# Replacements in a minibinder against a DUF4440 domain-containing protein

The target is a DUF4440 domain-containing protein from Alphaproteobacteria.

Target sequence: MARSSKSDIQLLGDKVAARAIAAARADFNAALESRALKVIATHLTEDAVLVPGDEAQLITGRAAQLDAWASIFSQMPDVSYVRTPLRIEVCEDTHLAAETGRWKGAWSTDGLSIRYTGRYFAKWRCVEGSWQIEAETFVTMKRKGGAA

Starting binder: SKLSFEEVKAQLQEAFAALLDALNSGDGGSEESRREQIKLFLFRAKAVIQSLSDEEDDDDDDDDDEEEDLDRAMSVFHRLLLRANDPGFRLPR

Folding the sequences together gives this model.
């Protein structure tokens, strides 16, 4: 069972900014679920960097990330990725913030249910009054697979 | 091969220091060389964080100490990256 602490995000620093980042993350999760590439793009800086959970690979730039998501949605149409923030800290110099949390990735192939879980961190930047992700790093902690 | 949080913290700090040293050496100004050094750091950091747990599947009802250690280790990791003074993974000169 889920603990009640999973629904609580620790907010540090400017609380208005931290809540805006939490809302942007929730919107990002919804955009992943709906495969809304245009909405995903609005949450990324042009130079956003991604380190995926399963590879020591650096995906540099919004465009490359969108290409990767488009490929994933095409190849694994039932894929689910969810990022659940645990802590959001807005830095004192106002335009940077850090988010840490848990992530899950899941998909099915030939009746097998595959699931990865782990931790992530994200670096956010305030761009023209809007919080955007400039870096995300995912660490896979568990890998599960088996008959569904 | 499970490490304590203090061992993980030390190894994360060592990995970050090694990254900074490598970026300051010789031809560290090339974009490709910088990208390779960042990838090596990220690989090491992920492995170090993963060393907090060697368990499979049984974390529904225990591991409060391991969850706390994971939270602390992730906090160290992101603070090191924030102190790099750059958006994304760009590092100071």
């Amino acid at each position: 069972m889920a603990r009640s602490s999973k629904s609580d995000i620790q907010l540090l620093g400017d609380k208005v900014a931290a809540r805006a980042i939490a809302a942007a993350r929730a919107d990002f999760n919804a955009a992943l679920e709906s495969r809304a590439l245009k909405v995903i793009a609005t949450h990324l800086t042009e130079d956003a960097v991604l380190v995926p959970g399963d590879e020591a690979q650096l995906i540099t730039g919004r465009a490359a990330q969108l290409d990767a998501w488009a490929s994933i949605f095409s190849q694994m149409p039932d894929v689910s990725y969810v990022r659940t923030p645990l802590r959001i800290e807005v830095c004192e110099d106002t335009h940077l913030a850090a988010e840490t949390g848990r992530w899950k990735g899941a998909w099915s192939t030939d009746g097998l249910s595959i699931r990865y879980t782990g931790r992530y961190f994200a670096k956010w930047r305030c761009v023209e009054g809007s919080w955007q992700i400039e870096a995300e790093t995912f660490v896979t902690m568990k890998r599960k697979g088996g008959a569904a | 091969s499970k490490l304590s949080f203090e061992e993980v913290k030390a190894q994360l700090q060592e990995a970050f220091a090694a990254l900074l040293d490598a970026l300051n050496s010789g031809d560290g100004g090339s974009e490709e060389s910088r990208r390779e050094q960042i990838k090596l750091f990220l690989f090491r950091a992920k492995a170090v964080i993963q060393s907090l747990s060697d368990e499979e599947d049984d974390d529904d009802d225990d591991d409060d100490d391991e969850e706390e250690d994971l939270d602390r280790a992730m906090s160290v990791f992101h603070r090191l990256l924030l102190r790099a003074n750059d958006p994304g993974f760009r590092l100071p000169r």

Every structure and outcome here comes from prediction, and none has been measured.

## Ser53Val/His78Gly/Asn85Asp

Ser53Val/His78Gly/Asn85Asp ranks better than the starting binder and becomes the incumbent. On binder helix 3, Asp85 forms salt bridges with target Lys123 and Arg125, where asparagine had no stable contact. Gly78 gives up histidine's packing against target Ala98, Thr100 and Phe121, while loop residue Val53 only grazes the target. The pose shifts, possibly because glycine makes room, but no single replacement can take the credit.

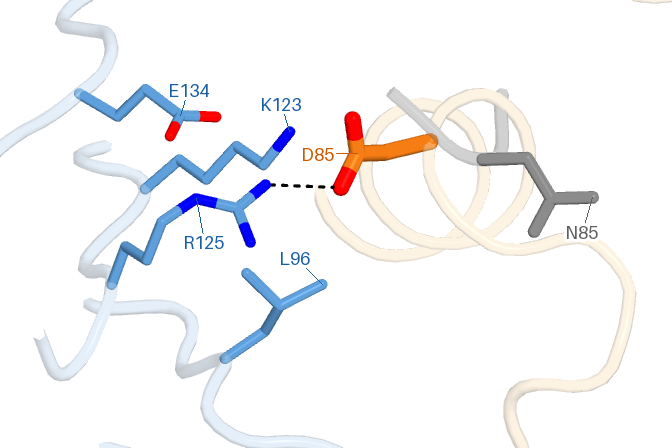
Asn85Asp near target Lys123, Arg125 and Glu134, with the old side chain gray, the new one orange and target residues blue. In every panel, a dashed line is a polar contact in that particular model; only those that persist from model to model count as bonds in the text.

## Lys39Val/Asp54Ser/Asp58Glu/Arg90Phe

Lys39Val/Asp54Ser/Asp58Glu/Arg90Phe leaves the ranking essentially unchanged, and the incumbent stays. On binder helix 2, Val39 retains lysine's packing against target Val49 and Leu58 but loses Thr60. The other replacements lie in loops that hardly engage the target before or after.

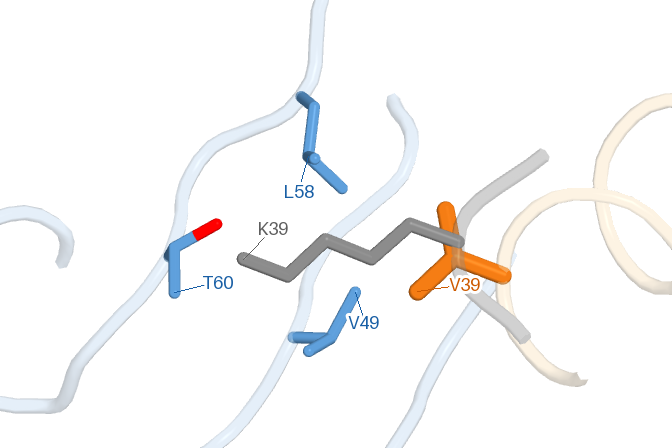
Lys39Val beside target Val49, Leu58 and Thr60.

## Glu66Arg/Asp71Asn/Leu82Lys/Asp85Glu

The predicted effect of Glu66Arg/Asp71Asn/Leu82Lys/Asp85Glu is strongly negative. The mutant cannot be placed reliably, so only the old contacts offer clues. Binder Asp71 pairs with target Arg119, and Leu82 rests against target Leu96, Ala98 and Lys123. Neutralizing the first and charging the second could both be costly.

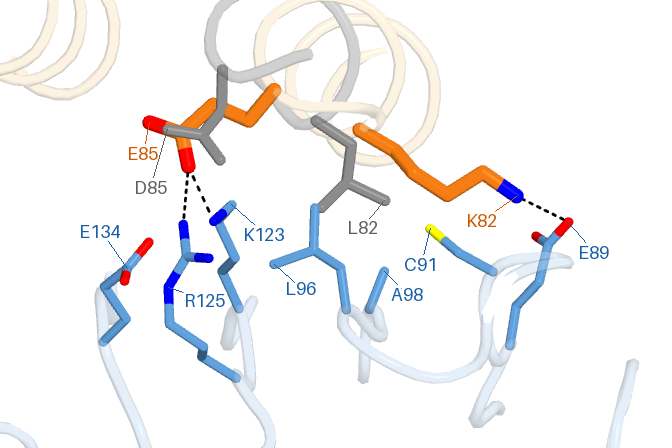
Asp85Glu and Leu82Lys with target Leu96, Ala98, Lys123 and Arg125.

## Arg35Asp/Phe77Ala/Asp85Tyr

Arg35Asp/Phe77Ala/Asp85Tyr ranks about level with the incumbent and is set aside. Binder position 35 loses its salt bridge to target Asp47, and Ala77 keeps target Phe121 but loses Thr137. Tyr85 trades salt bridges for packing against target Lys123 and Glu134. New contacts elsewhere, including binder Asp86 pairing with target Arg125, may compensate.

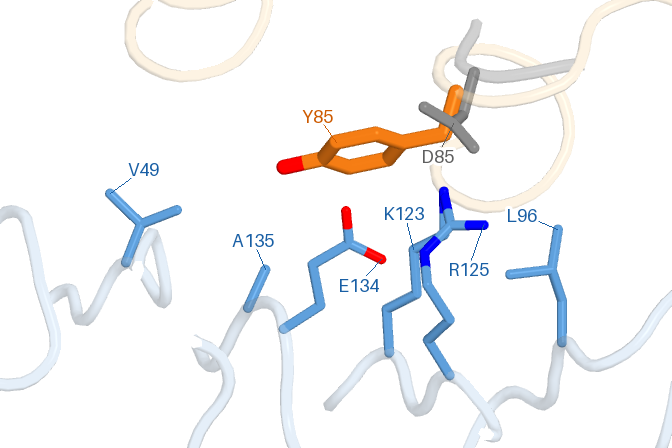
Asp85Tyr near target Lys123, Arg125 and Glu134.

## Phe43Leu

Phe43Leu has a positive predicted effect and is carried forward. On binder helix 2, phenylalanine touches target Val51, Ala56, Gln57 and Leu58, whereas leucine packs against just Val51 and Leu58. The smaller branched side chain may fit this aliphatic pair more comfortably, so touching more residues is not necessarily an advantage.

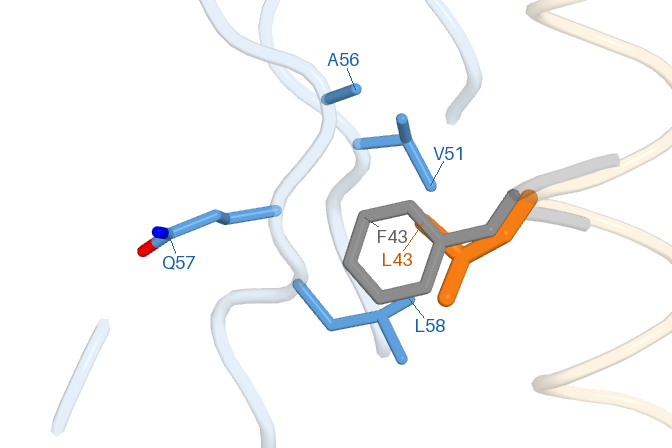
Phe43Leu among target Val51, Ala56, Gln57 and Leu58.

## Arg35Phe/Leu42Met/Lys46Gln/Leu70Val

Arg35Phe/Leu42Met/Lys46Gln/Leu70Val ranks better, making it the new incumbent. Binder Phe35 exchanges the salt bridge to target Asp47 for packing on Val49 and Thr60. Flexible Met42 extends leucine's contact with target Val49 to Val51 and Ala135. Gln46 preserves lysine's hydrogen bonds to the target backbone at Pro52 and Phe138 without carrying a charge, and Val70 still meets target Arg119 and Met141. Broader nonpolar coverage plausibly helps, though the contributions cannot be separated.

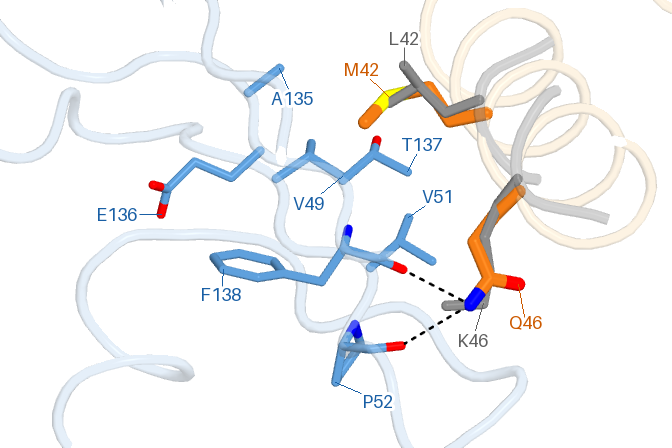
Lys46Gln and Leu42Met with target Val49, Val51, Pro52, Ala135 and Phe138.

## Leu19Ala/Lys39Ala/Phe77His

With Leu19Ala/Lys39Ala/Phe77His, the design ranks far worse, and no dependable pose emerges. Alanine cannot reproduce the hydrogen bond from binder Lys39 to target Thr60, and histidine is more polar than the ring that lay against target Phe121 and Thr137. Leu19, on binder helix 1, has no lasting target contact, so shrinking it might instead disturb the binder's fold.

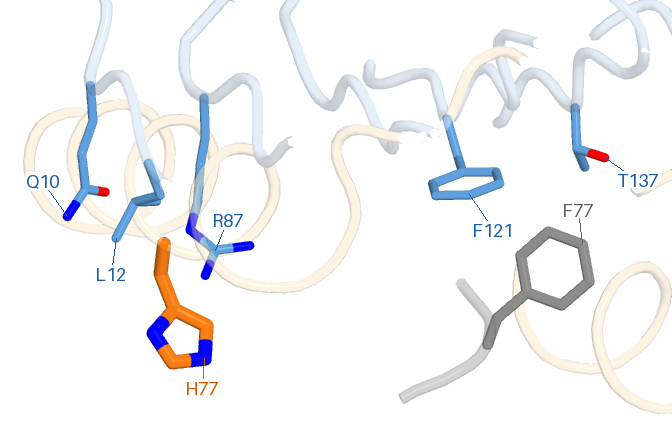
Phe77His laid onto the incumbent's pose, near target Phe121 and Thr137.

## Phe77Leu/Arg79Val/Asp86Asn

For Phe77Leu/Arg79Val/Asp86Asn, the predicted effect is sharply negative. Binder Leu77 keeps target Phe121 but not Thr137, Val79 loses arginine's salt bridge to target Glu89, and Asn86 leaves target Leu96. Binder Met42 also slips off target Val49 and Val51. Since an earlier mutant tolerates Ala77, losing the ring seems an incomplete explanation.

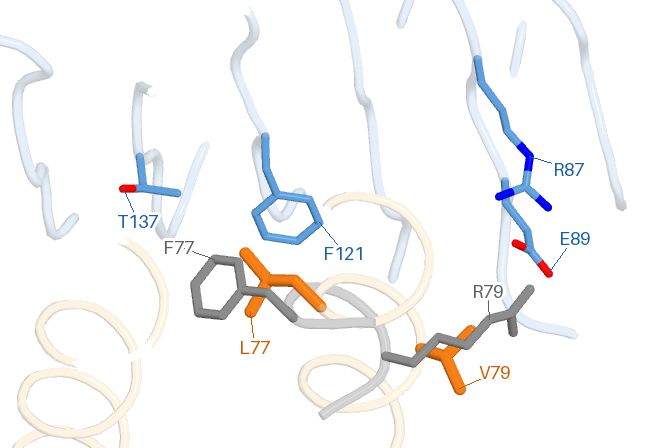
Phe77Leu and Arg79Val with target Arg87, Glu89, Phe121 and Thr137.

## Glu66Leu/Phe77Ala/Leu82Met/Asp85Glu

Glu66Leu/Phe77Ala/Leu82Met/Asp85Glu ranks worse. Binder Leu66 gains packing on target Met141, Met82 trades target Lys123 for Glu89 and Ala97, and Glu85 adds a salt bridge to target Arg125. However, Ala77 loses target Thr137, and binder Met42 again leaves target Val49 and Val51. The gains on helix 3 may not repay these losses.

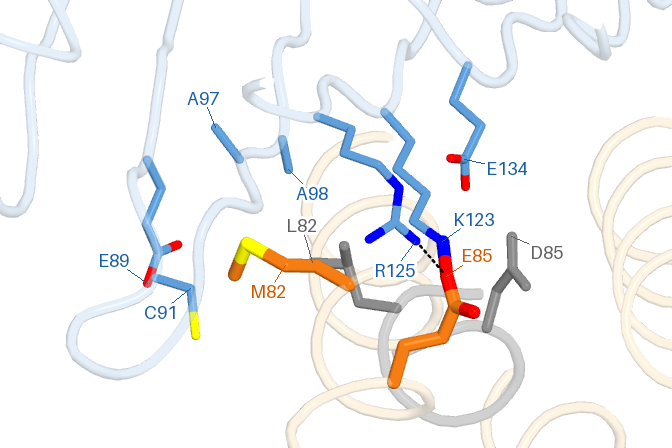
Leu82Met and Asp85Glu near target Glu89, Ala97, Lys123 and Arg125.

## Gln46Ser

The predicted effect of Gln46Ser is negative. Binder Gln46 packs against target Val51 and Thr137 while hydrogen bonding to the backbone of Pro52 and Phe138. Serine loses both bonds and only brushes the surface. Because lysine also makes these bonds, the position appears to need a long side chain with a polar tip.

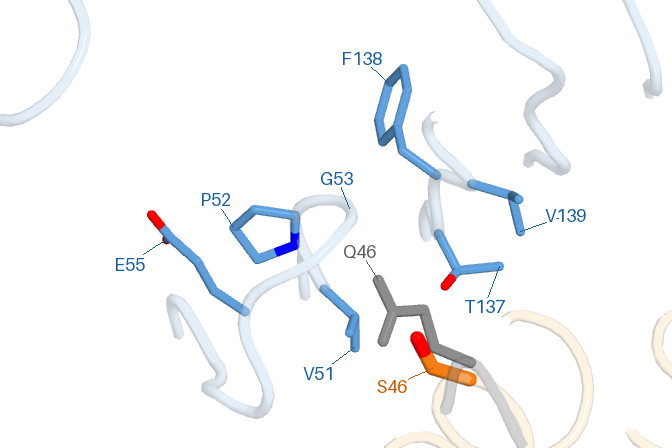
Gln46Ser with target Val51, Pro52, Thr137 and Phe138.

## Asp85Ala

Asp85Ala makes no appreciable difference to the ranking, so aspartate stays. The binder loses its salt bridge to target Lys123, but also sheds a negative charge close to target Glu134. Attraction and repulsion may roughly cancel here, which would also fit the earlier tolerance of tyrosine.

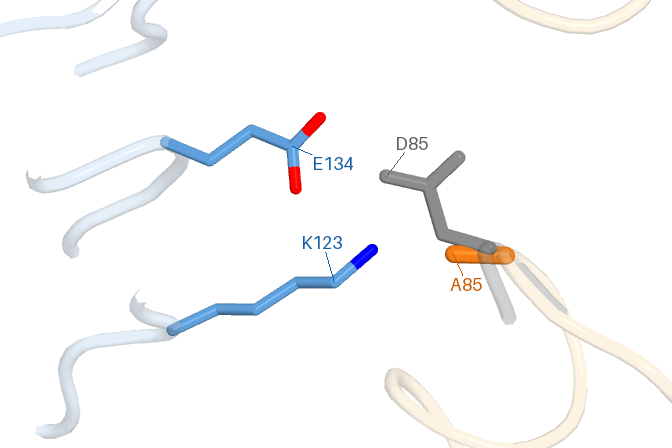
Asp85Ala beside target Lys123 and Glu134.

## Leu43Trp/Gln50Glu/Glu67Asn/Leu82Lys

Leu43Trp/Gln50Glu/Glu67Asn/Leu82Lys ranks much worse than the incumbent. Binder Trp43 hydrogen bonds to the backbone of target Ala56 but loses Val51. Glu50 drops glutamine's bond to the backbone of target Thr140, and Asn67 forfeits the salt bridge to target Arg119. Lys82 pairs with target Glu89 but leaves Leu96. The new polar contacts seem poor compensation, though no one replacement can be blamed.

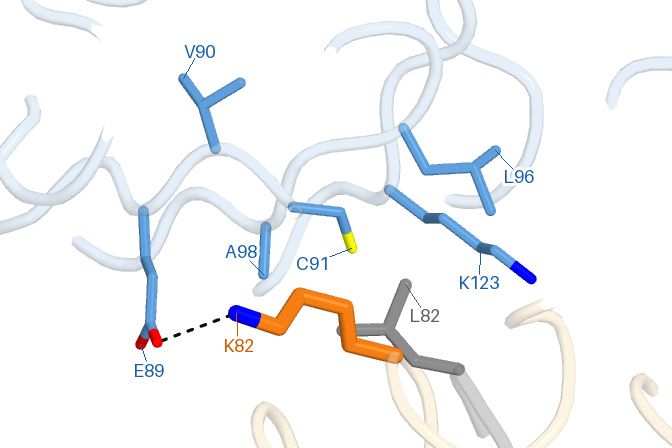
Leu82Lys among target Glu89, Cys91, Leu96 and Ala98.

## Lys39Tyr

On its own, Lys39Tyr has a negative predicted effect. Tyrosine still packs on target Val49 and Leu58, but touches Thr60 without lysine's hydrogen bond. Meanwhile binder Phe35, one helical turn away, loses target Val49 and Thr60. Given that valine is tolerated earlier, crowding between the rings seems a likelier cause than the missing bond alone.

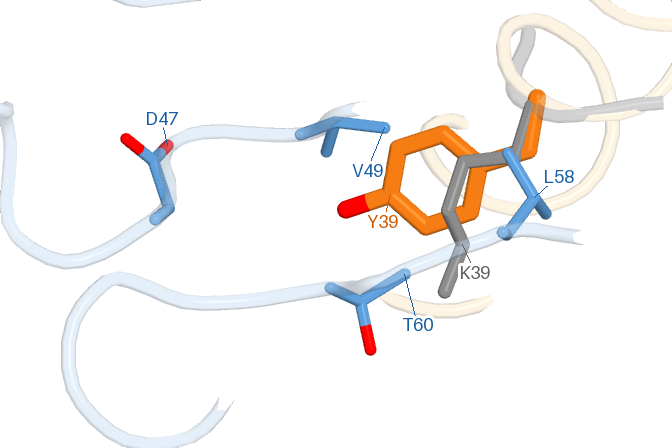
Lys39Tyr near target Val49, Leu58 and Thr60.

## Lys39Glu/Gln50Tyr/Asp62Thr/Gly78Asn

Lys39Glu/Gln50Tyr/Asp62Thr/Gly78Asn ranks worse. Binder Glu39 retains lysine's contacts, while Tyr50 keeps the hydrogen bond to target Thr140, adds one to the Gly53 backbone and packs on Val139. Loop residue Thr62 skims target Lys142, and Asn78 now packs against target Phe121. These mostly added contacts do not explain the decline.

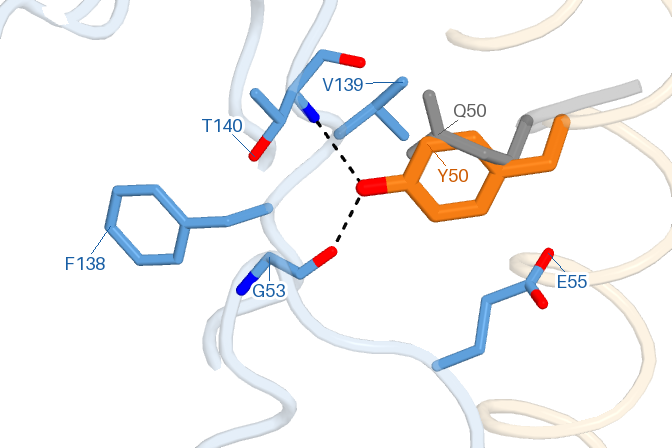
Gln50Tyr with target Gly53, Val139 and Thr140.

## Gly78Ala

Gly78Ala also ranks worse. Binder Gly78 scarcely meets target Phe121, whereas alanine's methyl group rests against it. Histidine and asparagine also contact that ring in lower-ranked designs, suggesting that helix 3 sits best with no side chain here, even though alanine usually favors helices.

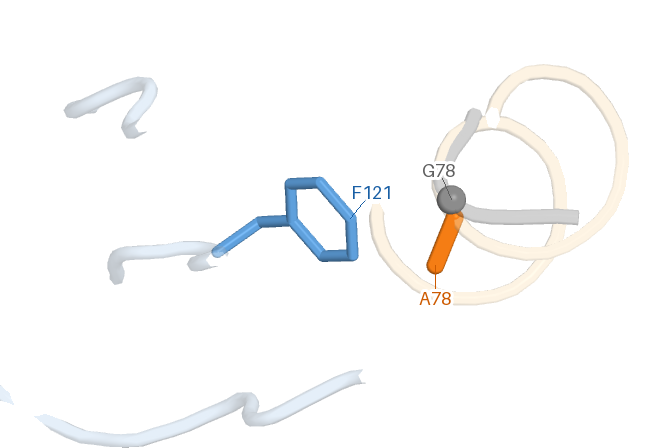
Gly78Ala beside target Phe121.

## The final design and what the target favors

The best design ranks far better than the start and has a confidently predicted interface. It carries Arg35Phe/Leu42Met/Phe43Leu/Lys46Gln/Ser53Val/Leu70Val/His78Gly/Asn85Asp.

Final binder: SKLSFEEVKAQLQEAFAALLDALNSGDGGSEESRFEQIKLFMLRAQAVIQSLVDEEDDDDDDDDDEEEDVDRAMSVFGRLLLRADDPGFRLPR

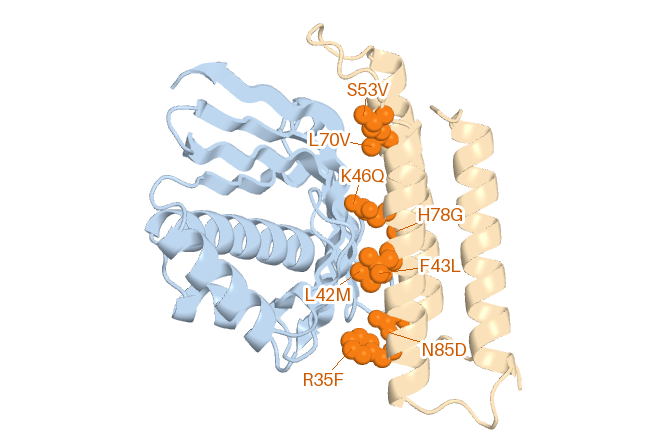
The whole final complex, with the target pale blue, the binder pale orange and side chains that differ from the start as orange spheres.

On binder helix 2, the predictions favor nonpolar coverage of target Val49, Val51 and Leu58 by Phe35, Met42, Leu43 and the stem of Lys39. Position 46 needs a long hydrogen-bond donor that reaches the target backbone, and Gln50 supplies a further backbone bond.

On binder helix 3, the favored design surrounds target Phe121 with Met74, Phe77 and Leu81, leaving glycine at 78. Binder Glu67 and Asp71 pair with target Arg119, Arg79 pairs with target Glu89, and Leu82 covers target Leu96. Mutants that disturb these pairings or replace Leu82 rank worse, although always with other replacements present. Position 85 is comparatively permissive.

The clearest things to avoid, according to the predictions, are tyrosine at binder position 39, a large aromatic ring at 43, a short side chain at 46 and even a methyl group at 78.